Q: The target is the 23S rRNA methyltransferase RlmH from a Candidatus Woesearchaeota archaeon.

Target sequence: MRIGMLAVGKVKERFTQEWIDEFLKRLSQYCRIDVDEIKESTPQKEGVEVLRKIKDDDYVIALDIKGKSLGSEQFAQLLKQKTMERHVLFIIGGPDGWSQDVLKRANERISLSAMTFTHQIARMLLLEQIYRAMTILHGGQYHK

Starting minibinder: GGISEAERRALEAKLAELEALLAYRQSMLEEVRNSPNAGSPLAQELMEAYEVMIAKTRQEMEKVRARLRQ

Here is the predicted structure of the unmutated complex.
């Protein structure tokens, strides 16, 4: 299982970097996660750059406050289903969100919760929720 | 009166899922609190996010418990 994560902006704080490193370590037993960044600028410039990095057959999931809210089980099943079909790429926008061209390209738009998060918190929560999803898929029991 | 046997089993399964989610999110909050950099503004913002998610999970659990009492 291979998952991409493409985020606008650099990780600047030690706490955030340590969080990312810890969850990538926990996730390494379940999947390969490729993390990449693009330079923070305007949504139009960020949009051109992210569209250049997206491959034609990527299943693109945009994190968006207006996106579909999923429970942990639903998110785990989404990841299981889509990674069997295609490379799943999460995209995390900057403070001003994505351009319309990026949103049009996205296959899905999801929200991590009904609450507003900064893009830095969204990055940290995404990795933790992918970890929760992997524990559901690999640690759950199929009761007979 | 009350709920059917099938409805009761579904609600009990939902409650077990919510209990596991609550315990997991409580453990994540504790991990942030015990972080070397827990005093940073982003760590505090993340702790607040987990506190909100925990509160919502408890609210859902109470709704399920109330239905199981019918």
């Amino acid at each position: 299982m291979r998952i991409g994560m493409l985020a606008v902006g650099k990780v600047k704080e030690r706490f955030t970097q340590e969080w990312i490193d810890e969850f990538l370590k926990r996730l390494s037993q379940y999947c390969r996660i490729d993390v990449d960044e693009i330079k923070e600028s305007t949504p139009q410039k960020e949009g051109v750059e992210v569209l250049r990095k997206i491959k034609d057959d990527d299943y693109v999931i945009a994190l968006d406050i207006k996106g579909k809210s999923l429970g942990s089980e639903q998110f785990a099943q989404l990841l299981k289903q889509k990674t069997m079909e295609r490379h799943v790429l999460f995209i995390i926008g900057g403070p001003d969100g994505w351009s319309q061209d990026v949103l049009k390209r996205a296959n899905e738009r999801i929200s991590l919760s009904a609450m507003t998060f900064t893009h830095q918190i969204a990055r940290m929560l995404l990795l933790e929720q992918i970890y929760r999803a992997m524990t559901i898929l690999h640690g759950g029991q199929y009761h007979k | 009166g009350g709920i059917s046997e099938a409805e009761r089993r579904a609600l009990e399964a939902k409650l077990a899922e919510l209990e596991a989610l609550l315990a997991y999110r409580q453990s994540m909050l504790e991990e942030v609190r015990n972080s070397p950099n827990a005093g940073s503004p982003l760590a505090q913002e993340l702790m607040e996010a987990y506190e909100v998610m925990i509160a919502k999970t408890r609210q859902e659990m109470e709704k399920v418990r109330a239905r199981l009492r019918q």

A: All structures and binding effects here are computed estimates that only experiments could confirm.

Q: What does E45->R in the binder do to predicted binding?

A: It reduces it. On the binder's second helix, E45 hydrogen-bonds to target T118 and rests against I121. With arginine, no reliable complex emerges, so a longer, positive side chain may fit poorly here.

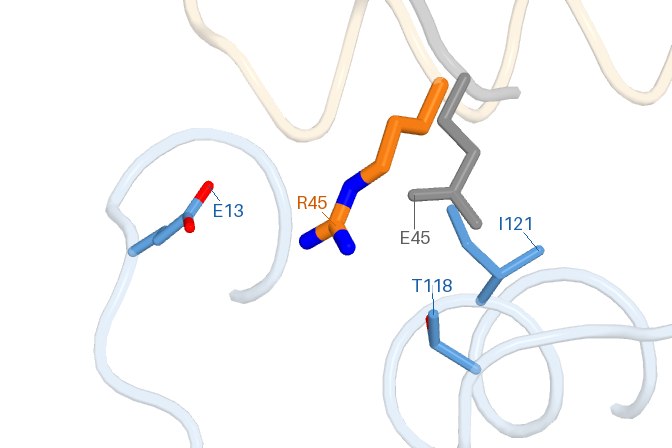
E45->R near target E13, T118 and I121, with the old side chain gray, the new one orange and target residues blue. These views use one predicted model apiece and draw its polar contacts as dashes; the description keeps to bonds found in a majority of the models.

Q: Would E17->K + R25->V + E31->R outcompete the current lead, the starting design?

A: Plausibly not; the predictions are evenly matched, and the lead stays. The binder sits differently, with all these first-helix positions changing neighbors. Position 17 leaves the like-charged target E73 for T118, position 25 moves from grazing Q129 to meeting W19, and position 31 trades its R26 salt bridge for a faint touch on R132.

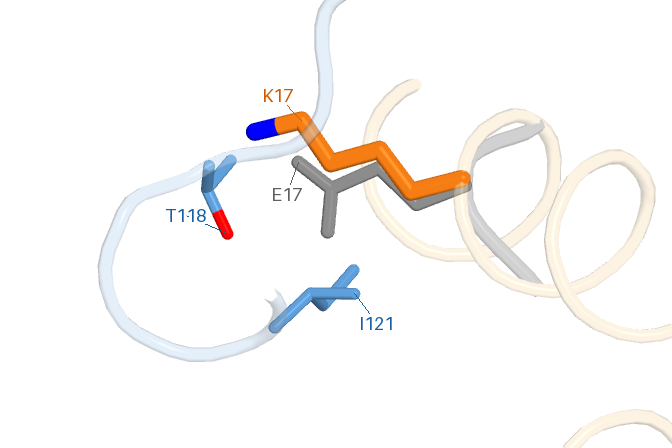
E17->K near target T118 and I121, with the old binder overlaid on the new pose.

Q: Does M28->Y retain less predicted affinity than the current lead?

A: Yes, far less. M28, on the binder's first helix, nestles against target F23 and E128. The variant has no trustworthy placement, perhaps because a rigid ring cannot follow a space that flexible methionine fits.

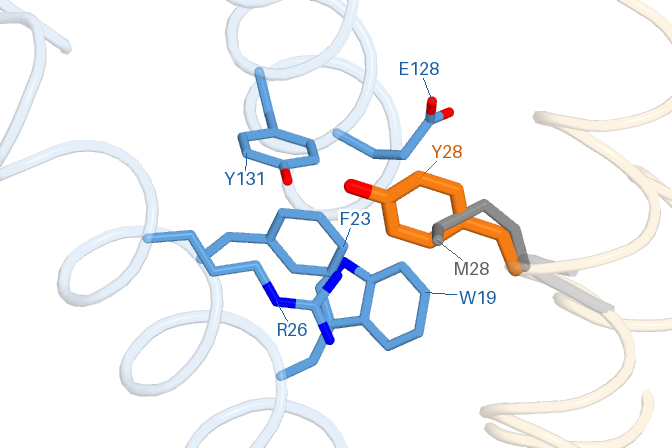
M28->Y on the lead's pose, near target F23 and E128.

Q: Summarize the binding consequence of L42->I + L46->I + Y50->F.

A: Predicted binding drops sharply, with no dependable pose. Along the binder's second helix, L42 touches target E13 and Q120, L46 lies against F15, W19, I121 and L125, and Y50 meets W19 and L125 while hydrogen-bonding to E128. This variant alone cannot separate the effects of reshaping the leucines and removing the hydroxyl.

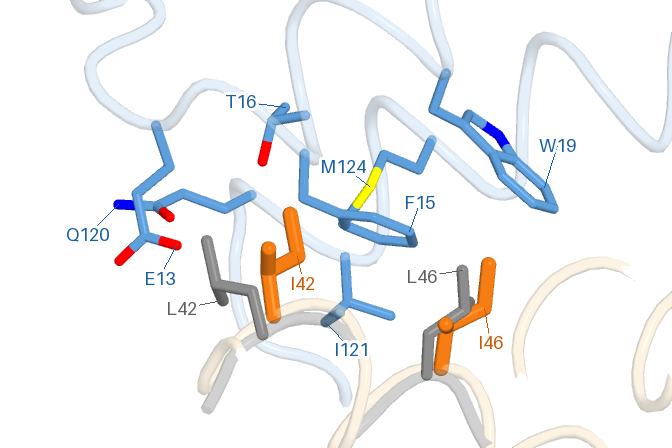
L42->I + L46->I on the lead's pose, near target E13, F15, W19 and I121.

Q: Would Y50->F alone beat the current lead?

A: No, it is predicted to lose heavily, and its placement is uncertain. Phenylalanine keeps the ring but lacks the hydroxyl that bonds to target E128, so that bond appears important. This substitution could by itself account for the previous result.

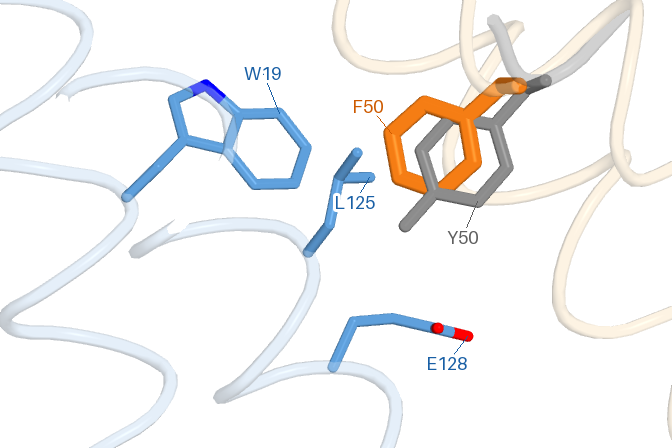
Y50->F beside target W19, L125 and E128.

Q: Is Y24->K + E31->D + L46->G expected to hold less affinity than the current lead?

A: Yes, much less, and no convincing complex forms. Y24, on the binder's first helix, hydrogen-bonds to the side chain and backbone of target E128 and lies against Y131 and R132. Lysine removes that ring, aspartate shortens the reach toward target R26, and glycine strips away a hydrophobic side chain while loosening the helix. Any could contribute.

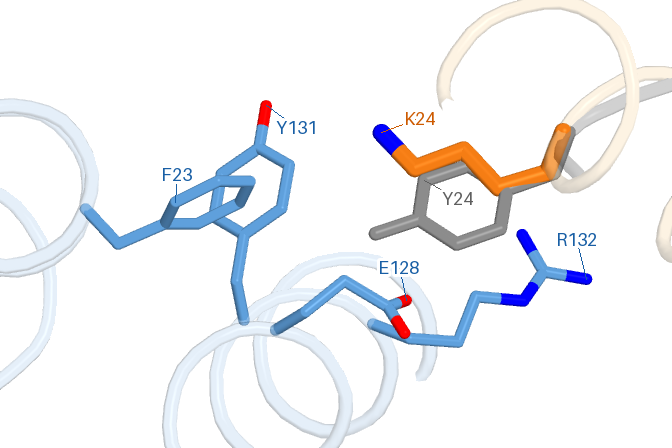
Y24->K on the lead's pose, near target E128, Y131 and R132.

Q: How does A20->Y + E45->Q + L46->I affect binding?

A: The prediction is far weaker binding, without a settled pose. Binder A20, on the first helix, only grazes target R132, and tyrosine adds considerable bulk there. Glutamine removes the charge beside target T118, while isoleucine reshapes the side chain facing F15 and W19. No single cause can be picked out.

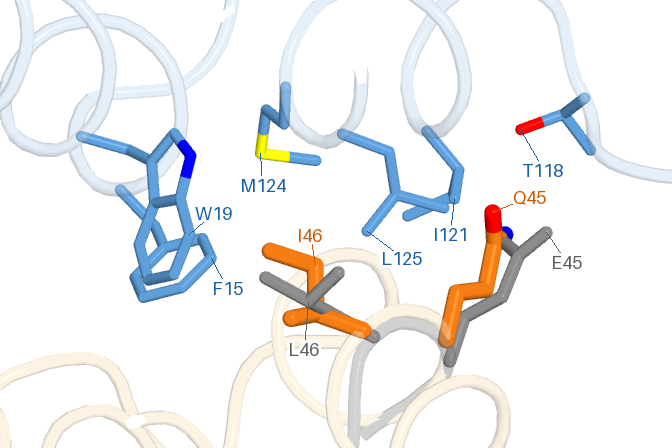
L46->I + E45->Q on the lead's pose, near target F15, W19, T118 and I121.

Q: Could N37->Y + E45->S + L46->E outcompete the current lead?

A: No, it is expected to fall far behind, with no reliable docking. N37, in the loop between the binder's helices, touches target F15 and hydrogen-bonds to E18. The variant enlarges it, shortens residue 45 and puts a charge at 46. Burying glutamate among hydrophobic target residues is probably costly, though that is not isolated here.

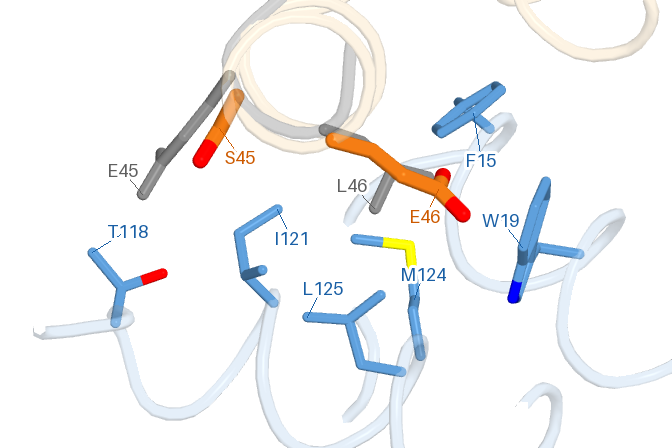
L46->E + E45->S on the lead's pose, near target F15, W19, I121 and L125.

Q: Does L46->V retain less modelled affinity than the current lead?

A: Yes, it retains less, and its position on the target is unresolved. Valine is still hydrophobic, but shorter and less favorable in a helix. Leucine's reach seems to matter for spanning target F15, W19, I121 and L125.

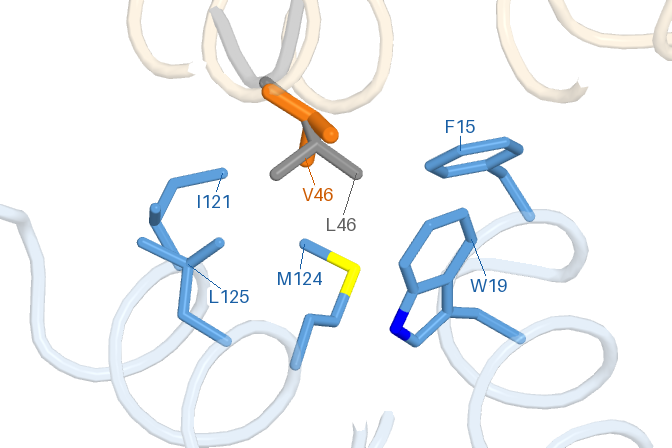
L46->V on the lead's pose, among target F15, W19, I121 and L125.

Q: What is the consequence of N37->H + L42->I + E45->S?

A: Predicted binding is essentially unaltered, so the lead stays. Binder H37 keeps target F15 and gains R14, but loses the E18 hydrogen bond. I42 keeps E13 and exchanges Q120 for F15, I121 and M124. S45 stays against I121 without bonding to T118. Added packing may offset the lost bonds, neither of which is indispensable in this combination.

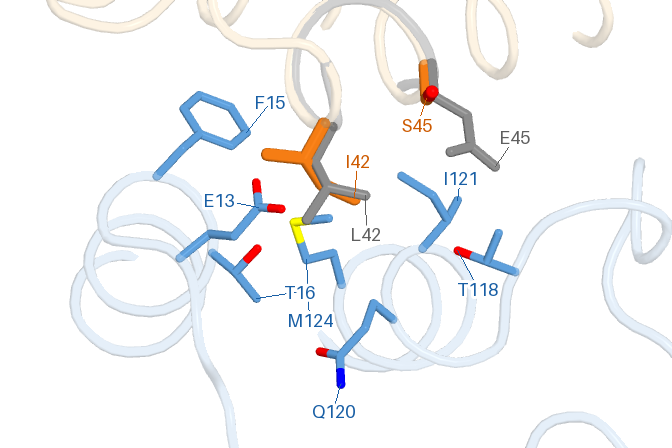
L42->I + E45->S near target E13, F15, T118, I121 and M124.

Q: Would E31->R + E45->D + L46->F win against the current lead?

A: No, it would plausibly lose by a wide margin, as no credible complex is predicted. The binder's charge opposite target R26 is reversed, its acid beside T118 is shortened, and a broad ring replaces the leucine against F15 and W19. Repulsion and crowding are both possible explanations.

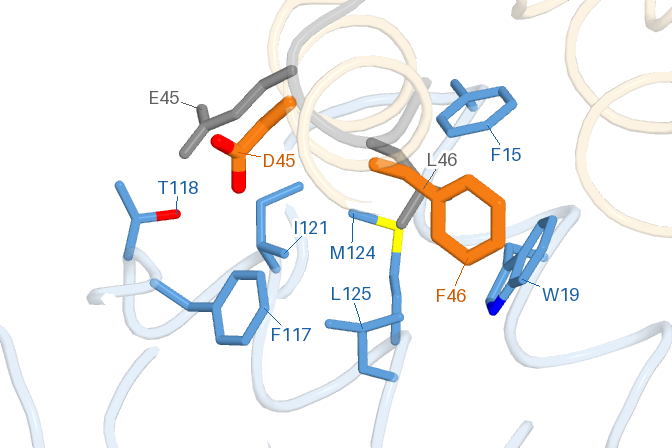
L46->F + E45->D on the lead's pose, near target F15, W19, T118 and I121.

Q: Is E31->T predicted to keep less affinity than the current lead?

A: Yes, far less, with no firm pose. Short, neutral threonine cannot reproduce binder E31's salt bridge to target R26, and it suits a helix less well. The charge pair probably helps hold this arrangement together.

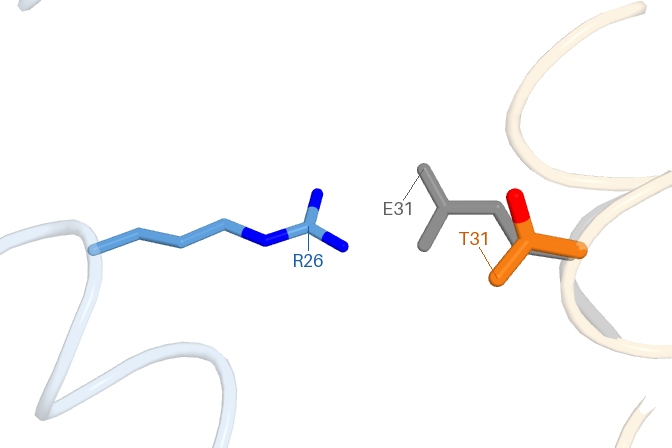
E31->T on the lead's pose, opposite target R26.

Q: Summarize the effect of L42->Q + E51->R + K56->E.

A: Predicted binding is enhanced, and this becomes the current lead. On the binder's second helix, Q42 stays against target E13 but lets go of Q120. Position 51 has no persistent target contact before or after. K56 only brushed target S113, A114 and M115, whereas E56 hydrogen-bonds to S113. That bond is a plausible contributor, as is a polar residue beside E13, but the substitutions share the credit.

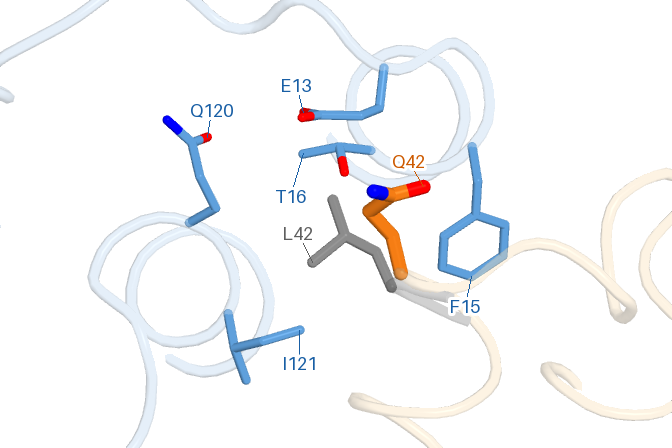
L42->Q near target E13, F15 and Q120.

Q: Would E17->A + Q42->R + A43->G outcompete this new lead?

A: No, it is predicted to do far worse and finds no dependable placement. Binder E17 rests against target E73 despite their like charges, and alanine trims that side chain away. Arginine could in principle pair with target E13, but glycine removes A43's methyl group from F15 and may destabilize the second helix. Their separate effects are unknown.

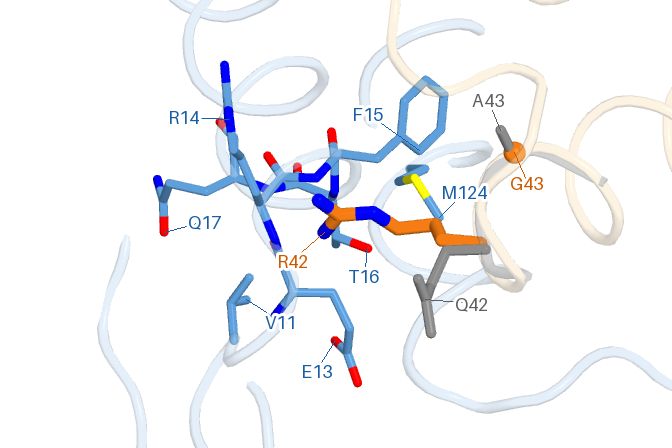
Q42->R + A43->G on the lead's pose, near target E13 and F15.

Q: Does N37->V retain less computed affinity than the current lead?

A: Yes, much less. Valine still touches target F15 but cannot hydrogen-bond to E18. The earlier histidine variant also lost that bond and held level, though with other substitutions and a new contact to target R14. Valine may lack such compensation, or its branched shape may strain the binder's loop.

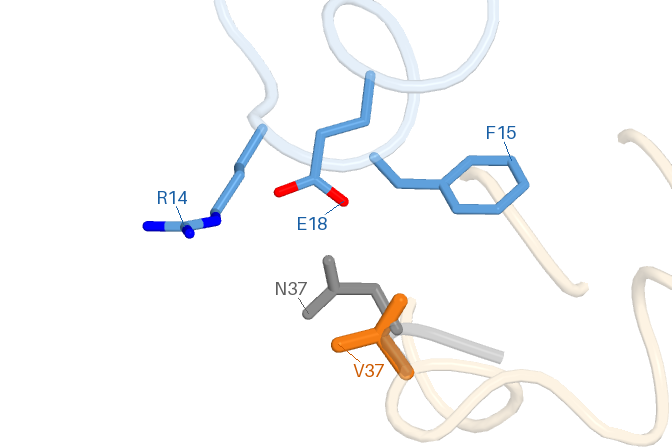
N37->V beside target R14, F15 and E18.

Q: What does Y24->I do to binding?

A: It greatly reduces predicted binding. In the lead, binder Y24 hydrogen-bonds to target E128 and lies against E128 and R132. Isoleucine gives these up and touches target Y142 instead. Binder E17 also loses its packing with target E73, and binder Y50 with E128, suggesting that residue 24 steadies the wider interface.

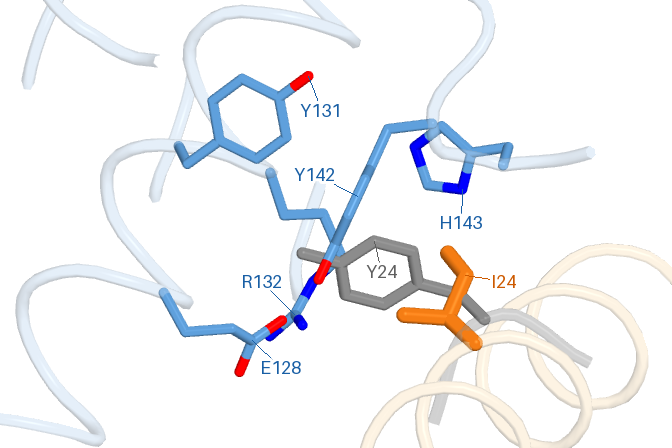
Y24->I near target E128, R132 and Y142.

Q: Would Y24->W outcompete the current lead?

A: Yes, by a large predicted margin, and it becomes the current lead. Tryptophan keeps a hydrogen bond to target E128, presumably through its ring NH, and lies against Y131 as well as R132. A broader aromatic surface that can still donate a bond seems to suit this site.

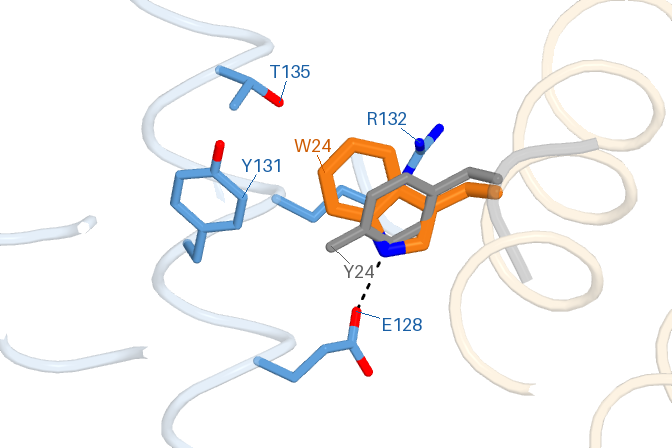
Y24->W beside target E128, Y131 and R132.

Q: Is E31->R expected to retain less affinity than this lead?

A: Yes, far less. Binder R31 touches target W19, but the salt bridge to R26 gives way to neighboring positive charges, which probably repel. The earlier variant that held level with R31 had other substitutions and a different pose, with residue 31 near target R132.

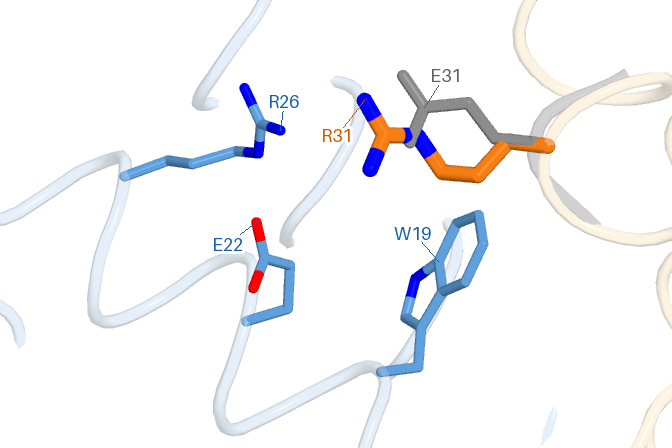
E31->R near target W19, E22 and R26.

Q: Which design is best overall?

A: The one carrying Y24->W + L42->Q + E51->R + K56->E. It is predicted to bind far better than the start, with a confidently modelled interface.

Its sequence: GGISEAERRALEAKLAELEALLAWRQSMLEEVRNSPNAGSPQAQELMEAYRVMIAETRQEMEKVRARLRQ

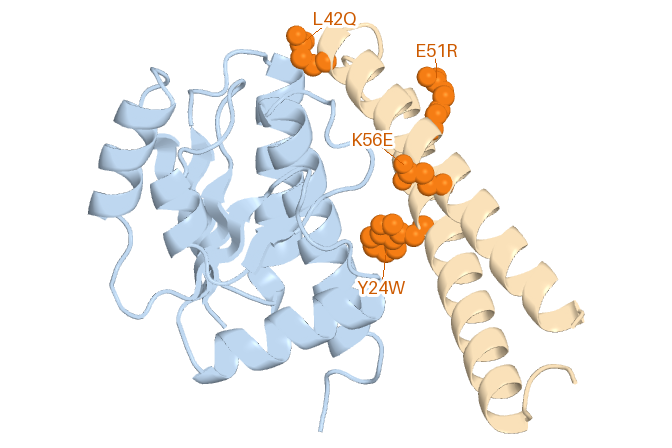
The final complex, with the target pale blue, the binder pale orange and side chains that differ from the start as orange spheres.

Q: What does this target want from a binder?

A: The predictions favor a hydrophobic center flanked by well-placed polar groups. Binder L46 covers target F15, W19, I121 and L125, and flexible M28 fits against F23 and E128. Binder V32, A43, A49 and M53 extend the nonpolar surface, though none is varied alone.

Target E128 favors aromatic hydrogen-bond donors, tryptophan at binder position 24 and tyrosine at 50. Target R26 favors glutamate at 31, and the F15 and E18 patch suits asparagine at 37. Binder positions 42 and 45 allow some variation, while E56 reaches target S113 as part of a favorable combination.

In this pose, the predictions argue against removing the donor at 24 or 50, a ring at 28, a neutral or positive residue at 31, valine at 37 and arginine at 45. They favor keeping leucine at 46, since every variant replacing it fares worse, although only valine is tried alone.